# Fitting a minibinder to an FeS cluster biogenesis domain

The surface covered by the binder combined a short helical stretch, neighboring strands and loops with several acidic side chains. It belonged to an FeS cluster biogenesis domain-containing protein, and the 94-residue minibinder faced it with helices 1 and 2.

Target sequence: MELLLTEEAKEKLQNQINEGEQVLLDIEDGDGPFADSLVTCQLDTSFRLIIVKKNTTKDLSLYTEKVKTPIGVIWIKKSALIYMDNPTTIAVEPTYKSLQLKGASGLLKGNLQIMHAE

Starting binder: GKHFSLEKVKKFLRLLFHIIQKLEHSKDEEDRKIIKVLKKAKKSLAKEYLKAVDDDEGSMDDKEVVKIAKELKNYSKKHNSDSHVAKILDLLLQ

The two are predicted to dock like this:
């Protein structure tokens, strides 16, 4: 699996990652340590990035796919791989400057949010 | 009963993802109803798919896929057909 970053996406993400933090590519499918109990009623299928503090106690075992990128390693949730193309790209939308996730199948997320976890 | 290859089930899950994405922000009552059904069914099917992959199985039971196809067929009779819905129905005919 290849995860590509445009130059603009690289710059935007580097500004939000502190030393030793881990970067996760998540899908909000109701599973894992970051699932919101209120979201389980919605069963959202939305992609997001999660930045995890280096001393986290959260169980990250669902994030099994290690990918090298220009900003370091990103760990991809196992269930997210179902929907991802090879390669998948993180880019910046030109109008609002939001991050986007896309691939050959089209847009996977138009406004890729970043969650800063404890 | 009938079984689908894991490749075919993965294609189903990917098509469901795109259908849900297109309909997610709709204010139409029927769209909101079908999205709830599709999200729940997709979550269940994805869990079974990942388990089958982990167990090194070549196929899965068709029960959830048939249920989803029925719901989508009924929905498409009331609305303009979506290209992803047509692709799902074509996939079932293979």
């Amino acid at each position: 699996m290849e995860l590509l970053l445009t130059e603009e996406a690289k710059e935007k993400l580097q500004n939000q990652i502190n030393e030793g933090e881990q970067v996760l590519l998540d899908i909000e499918d109701g599973d894992g340590p970051f699932a919101d109990s209120l979201v389980t009623c919605q069963l959202d299928t939305s992609f997001r990035l999660i930045i995890v503090k280096k001393n986290t106690t959260k169980d990250l075992s669902l994030y099994t796919e290690k990918v090298k990128t220009p900003i370091g390693v990103i760990w991809i949730k196992k269930s997210a791989l179902i929907y991802m193309d090879n390669p998948t790209t993180i880019a910046v939308e030109p109008t609002y400057k939001s991050l986007q996730l896309k691939g050959a199948s089209g847009l996977l997320k138009g406004n890729l949010q970043i969650m800063h976890a404890e | 009963g009938k079984h689908f290859s894991l490749e075919k089930v993965k294609k189903f899950l990917r098509l469901l993802f795109h259908i849900i994405q297109k309909l997610e922000h709709s204010k139409d009552e029927e769209d909101r109803k079908i999205i709830k059904v599709l999200k729940k069914a997709k979550k269940s099917l994805a869990k079974e798919y990942l388990k089958a992959v982990d167990d090194d199985e070549g196929s899965m039971d068709d029960k959830e896929v048939v249920k989803i196809a029925k719901e989508l067929k009924n929905y498409s009779k009331k609305h303009n057909s979506d290209s992803h819905v047509a692709k799902i129905l074509d996939l079932l005919l293979q």

All structures and binding changes were computational predictions, unconfirmed by measurement. Each variant was made from, and compared with, the best design so far.

## 1. Positions 10, 18 and 43

With K to Q at position 10, H to F at position 18 and K to N at position 43, the binder was predicted to bind more readily. On helix 1, Q10 exchanged packing on target I82 for a hydrogen bond to its backbone. F18 rested on target S105 and L108, which histidine had only grazed, plausibly suiting the nonpolar leucine better. On helix 2, N43 turned a glancing contact with target D29 into packing. No mutation could be credited individually, and all three were carried forward.

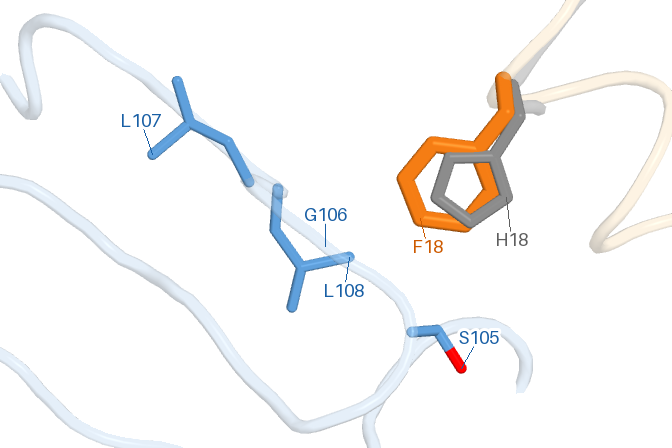
H to F at position 18 beside target S105 to L108, with the old side chain gray, the new one orange and target residues blue. Throughout, dashed lines are the polar contacts of just the one model drawn; only those that persist from model to model count as bonds in the text.

## 2. Position 17

F to I at position 17 probably left the binder holding less tightly. The helix 1 phenylalanine had spanned target F47, Y83 and L108, whereas isoleucine reached only Y83. This patch apparently needed a broad ring.

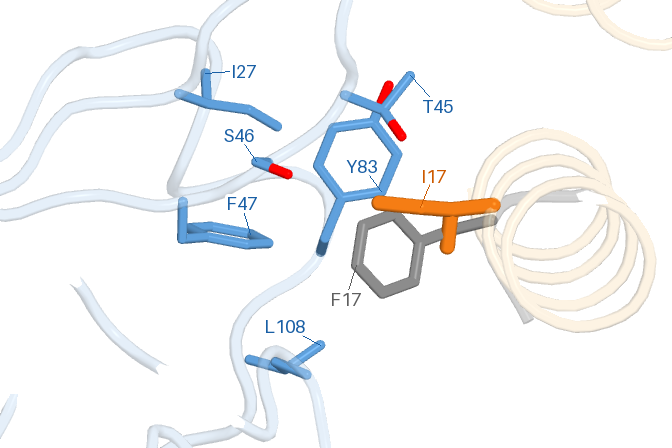
F to I at position 17, near target F47, Y83 and L108.

## 3. Positions 14, 18 and 46

After R to L at position 14, F to R at position 18 and A to V at position 46, predicted affinity diminished sharply. No reliable complex emerged. Leucine could not reproduce the salt bridge from R14, on helix 1, to target D85, or its hydrogen bonds. R18 brought charge to a site beside target L108, and V46 added bulk on helix 2 near target I82 and Y83. Any could have contributed.

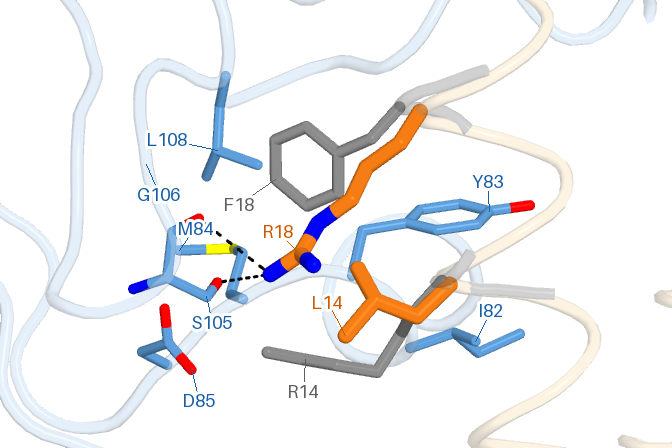
R to L at position 14 and F to R at position 18, near target I82 to D85 and L108.

## 4. Positions 13, 14 and 47

Combining L to H at position 13, R to L at position 14 and K to E at position 47 greatly reduced predicted binding. The binder's placement was uncertain. Histidine replaced a helix 1 leucine that packed on target I82, position 14 again lost its charge, and helix 2 acquired an acid where lysine had touched target D31. Each was a plausible mismatch.

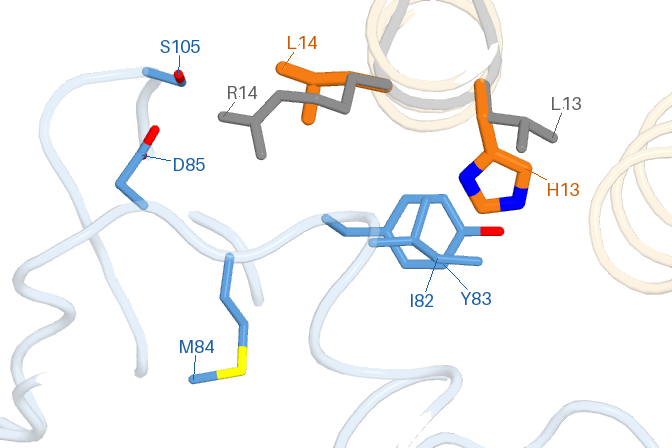
R to L at position 14 and L to H at position 13, overlaid on the earlier pose near target I82 to D85.

## 5. Position 14

Judged against the best design so far, R to K at position 14 was predicted to be neutral. Lysine kept the packing on target Y83 and the salt bridge to D85, but lost arginine's hydrogen bonds to target S105 and the I82 and M84 backbone. Charge and reach seemed to matter more than those bonds. Arginine stayed.

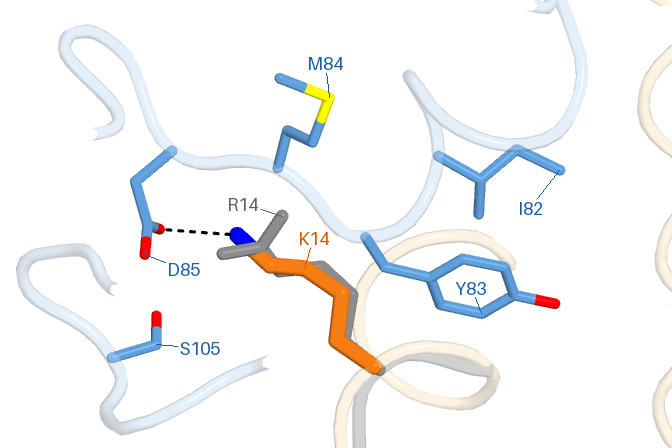
R to K at position 14, near target Y83, D85 and S105.

## 6. Position 86

The predicted effect of A to K at position 86 was positive. Neither residue at this helix 4 site made a persistent target contact, so the contacts did not explain the gain. K86 was carried forward.

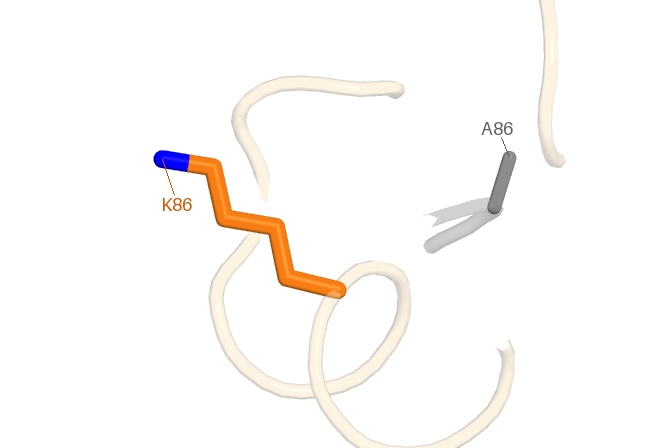
A to K at position 86, with the old binder overlaid on the new pose and no target residue close enough to draw.

## 7. Positions 14, 48 and 54

Given R to K at position 14, E to K at position 48 and D to E at position 54, the binder was predicted to bind about as before. K14 still paired with target D85. On helix 2, position 48 remained out of contact, while E54 lost the salt bridge D54 had made with target K78. That bridge appeared dispensable in this combination, which was not adopted.

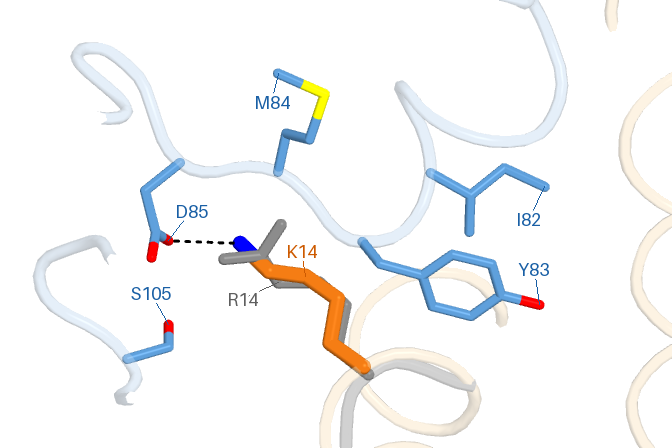
R to K at position 14, beside target I82 to D85.

## 8. Positions 3, 14 and 24

H to N at position 3, R to K at position 14 and E to A at position 24 probably left binding about as tight. Position 3, on a strand, had no lasting target contact, and K14 retained its salt bridge. A24 removed a helix 1 charge near the similarly negative target D44, without evident benefit. None was kept.

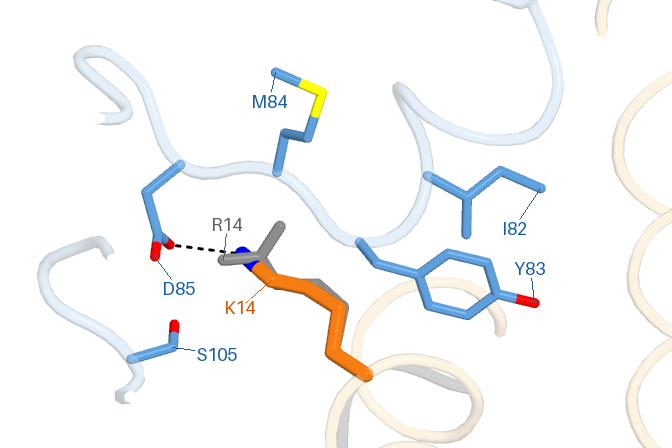
R to K at position 14, with target Y83 and D85.

## 9. Position 14

With R to K at position 14, now alone in the K86 background, predicted affinity was retained. Lysine again gave up hydrogen bonds while holding target Y83 and D85, supporting the earlier interpretation. The design kept arginine.

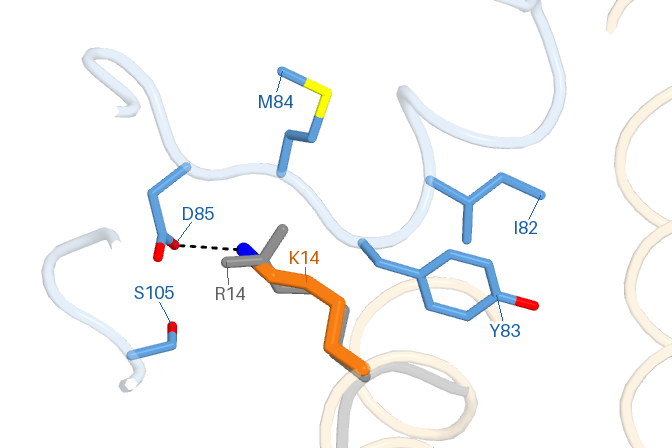
R to K at position 14, beside target I82 to D85 and S105.

## 10. Positions 13, 14 and 24

Together, L to Y at position 13, R to K at position 14 and E to R at position 24 reduced predicted binding severely. The complex could not be modelled reliably. Since K14 alone was tolerated, suspicion fell on the bulky tyrosine where leucine had met target I82, or the charge reversal near target D44.

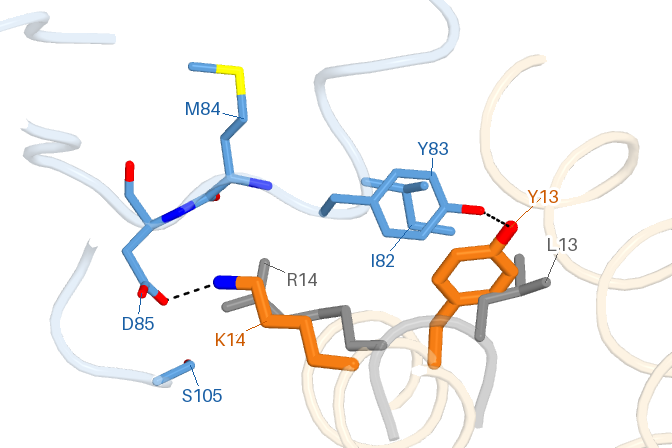
R to K at position 14 and L to Y at position 13, near target I82 to D85.

## 11. Positions 18, 24 and 43

The predicted effect of F to I at position 18, E to D at position 24 and N to H at position 43 was a large reduction. I18 kept the ring's partners, target S105, G106 and L108, and added L107. D24 remained near target D44, and H43 shifted from target D29 to L43. Binder R14 lost several hydrogen bonds, perhaps reflecting a repositioned helix, but no single cause was clear.

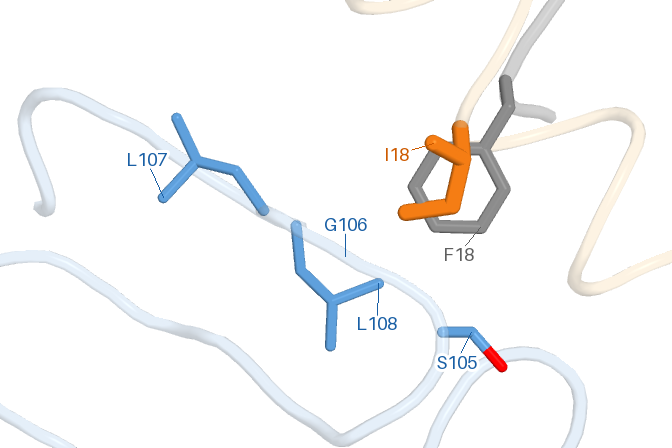
F to I at position 18, beside target S105 to L108.

## 12. Position 21

The predicted effect of Q to L at position 21 was neutral. This helix 1 glutamine had hydrogen-bonded to the backbone of target L107 and L108, which leucine merely brushed. Those bonds apparently contributed little net benefit, though Q21 stayed.

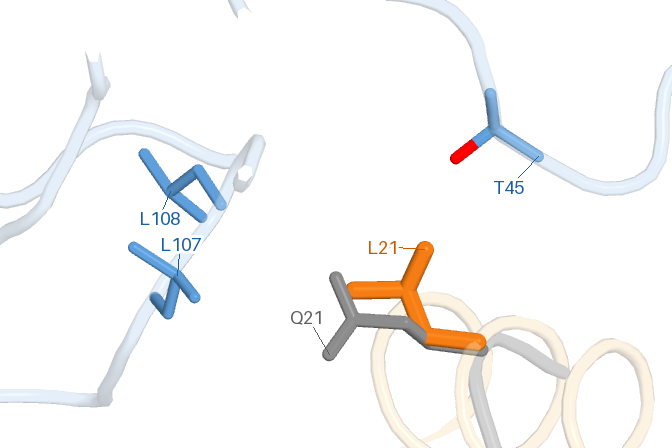
Q to L at position 21, near target L107 and L108.

## 13. Positions 13, 17 and 47

With L to I at position 13, F to Y at position 17 and K to Y at position 47, the binder was predicted to bind less readily. I13 touched target Y83 as well as I82. Y17 preserved the ring's packing and hydrogen-bonded to the target L108 backbone, a bond binder Q21 lost. Binder Y47 no longer contacted target D31. The new contacts evidently did not compensate, but the cause remained unresolved.

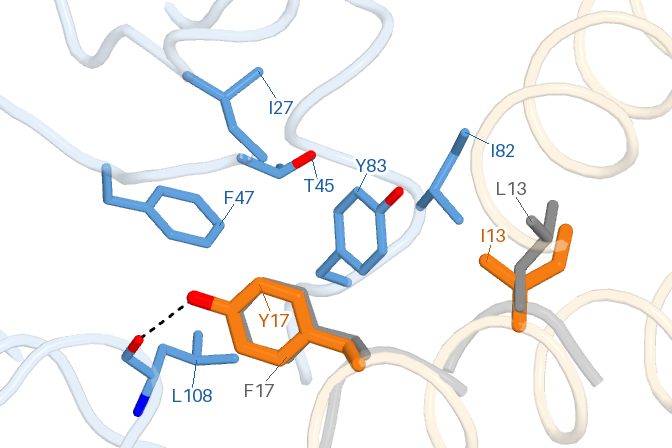
F to Y at position 17 and L to I at position 13, near target F47, I82, Y83 and L108.

## 14. Position 17

F to L at position 17 probably loosened binding. Like isoleucine, leucine kept target Y83 but lost F47 and L108. The neighboring binder F18 also lost its packing, suggesting that the ring at 17 helped seat this part of helix 1.

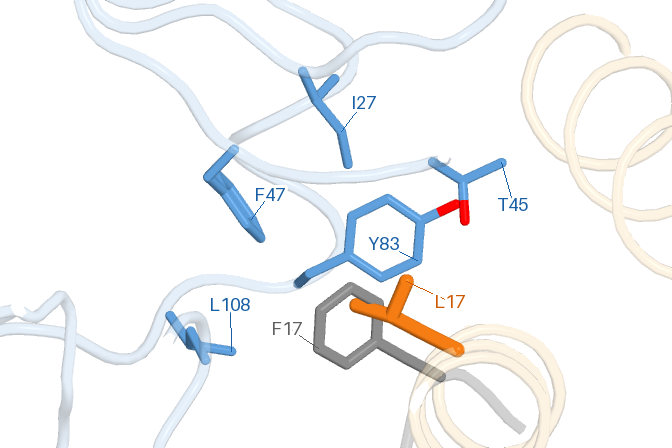
F to L at position 17, near target F47, Y83 and L108.

## 15. Position 39

With K to N at position 39, predicted affinity diminished. The helix 2 lysine had only skimmed target L43, whereas asparagine packed on target L43 and D44 and hydrogen-bonded to T45 and the L43 backbone. These additions did not explain the decline, though removing positive charge near an acidic loop might have.

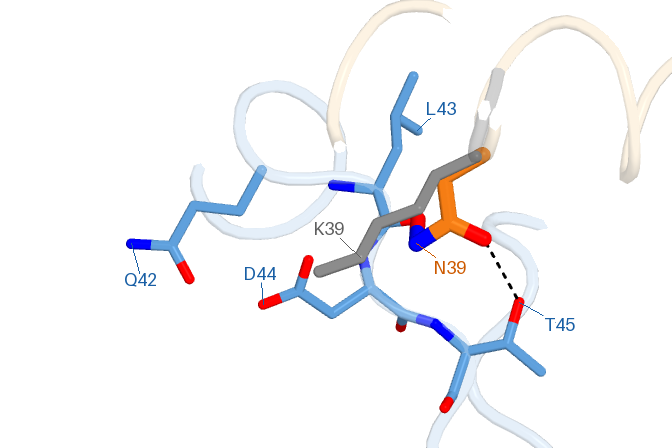
K to N at position 39, beside target Q42 to T45.

## 16. Positions 13, 18 and 24

Combining L to M at position 13, F to M at position 18 and E to D at position 24 reduced predicted binding. M13 added contact with target Y83 and M18 with L107, while D24 stayed near target D44. Binder R14 again lost hydrogen bonds. Flexible methionines may have fitted less snugly, although their effects were not isolated.

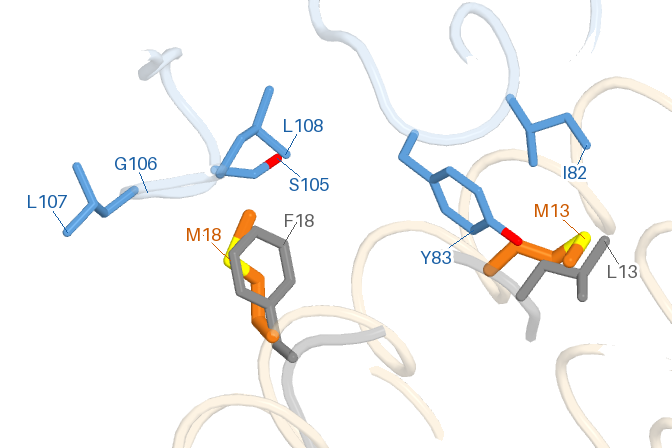
F to M at position 18 and L to M at position 13, near target I82, Y83 and S105 to L108.

## 17. Positions 17, 42 and 43

F to L at position 17, K to R at position 42 and N to H at position 43 brought a large predicted reduction. L17 touched target T45 and Y83 but again lost F47 and L108. On helix 2, R42 added a hydrogen bond to its packing on target Y83, and H43 replaced packing on target D29 with a backbone hydrogen bond. The drop exceeded that of L17 alone, suggesting a further cost from helix 2.

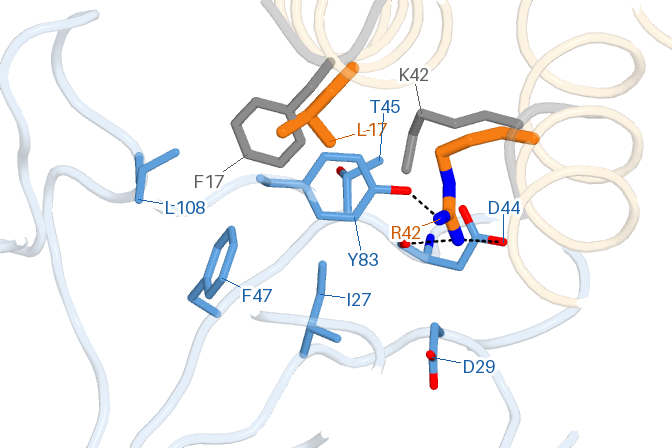
F to L at position 17 and K to R at position 42, near target F47, Y83 and L108.

## 18. Position 47

The predicted effect of K to R at position 47 was neutral. Arginine left target D31 and grazed D29, so a positive charge near these acids may have sufficed without precise packing. Lysine was retained.

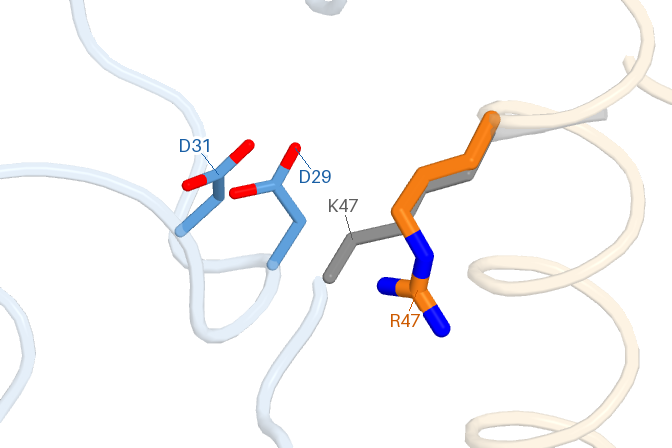
K to R at position 47, near target D29 and D31.

## 19. Position 46

With A to Y at position 46, the binder was predicted to bind far less readily. Alanine had lightly touched target I82 and Y83. Tyrosine packed on both and on target D29, and hydrogen-bonded to D29 and S79. However, binder L13 lost its packing on target I82 and Q10 its hydrogen bond there, suggesting that the ring wedged helix 1 out of place.

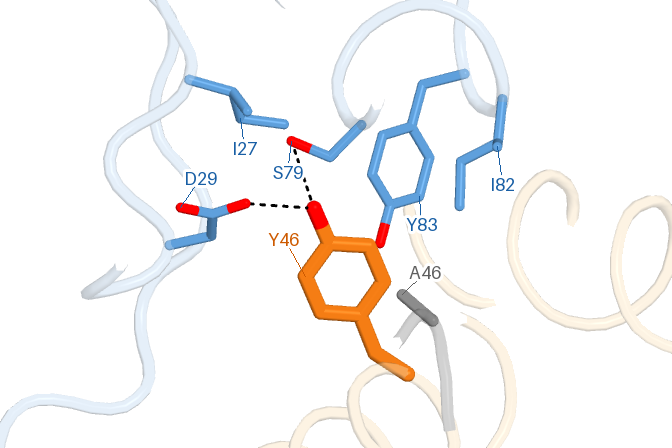
A to Y at position 46, near target D29, S79, I82 and Y83.

## What the predictions favored

The best design overall was variant 6, carrying Q10, F18, N43 and K86. It was predicted to bind far better than the start, with a confidently modelled interface.

Final binder: GKHFSLEKVQKFLRLLFFIIQKLEHSKDEEDRKIIKVLKKAKNSLAKEYLKAVDDDEGSMDDKEVVKIAKELKNYSKKHNSDSHVKKILDLLLQ

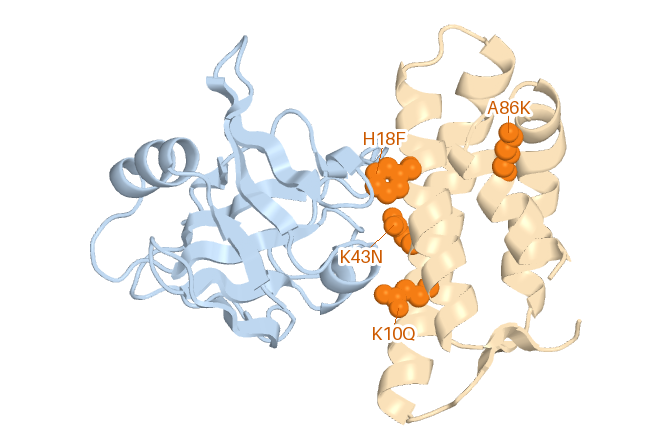
The final complex, with the target pale blue, the binder pale orange and side chains differing from the start as orange spheres.

The predictions favored an interface centered on target I82, Y83 and L108. Binder F17 needed its ring to span target F47, Y83 and L108, and position 14 suited a long cation, arginine or lysine, facing target D85. Binder L13 and F18 were also preferred, although their alternatives were tested only in combinations.

Around this core, the favored binder had Q10 bonded to the target I82 backbone, Y49 and L50 against I82, and K42 against Y83. It kept N43, K39 and a positive residue at 47 near the target's acidic loops, and K86 outside the interface. Binder positions 21 and 54 appeared more forgiving.

The predictions argued against aliphatic replacements at binder position 17, bulk at 46 and, less certainly, leucine at 14 or polar rings at 13. Extra contacts alone were a poor guide, since several variants gained them while losing predicted affinity.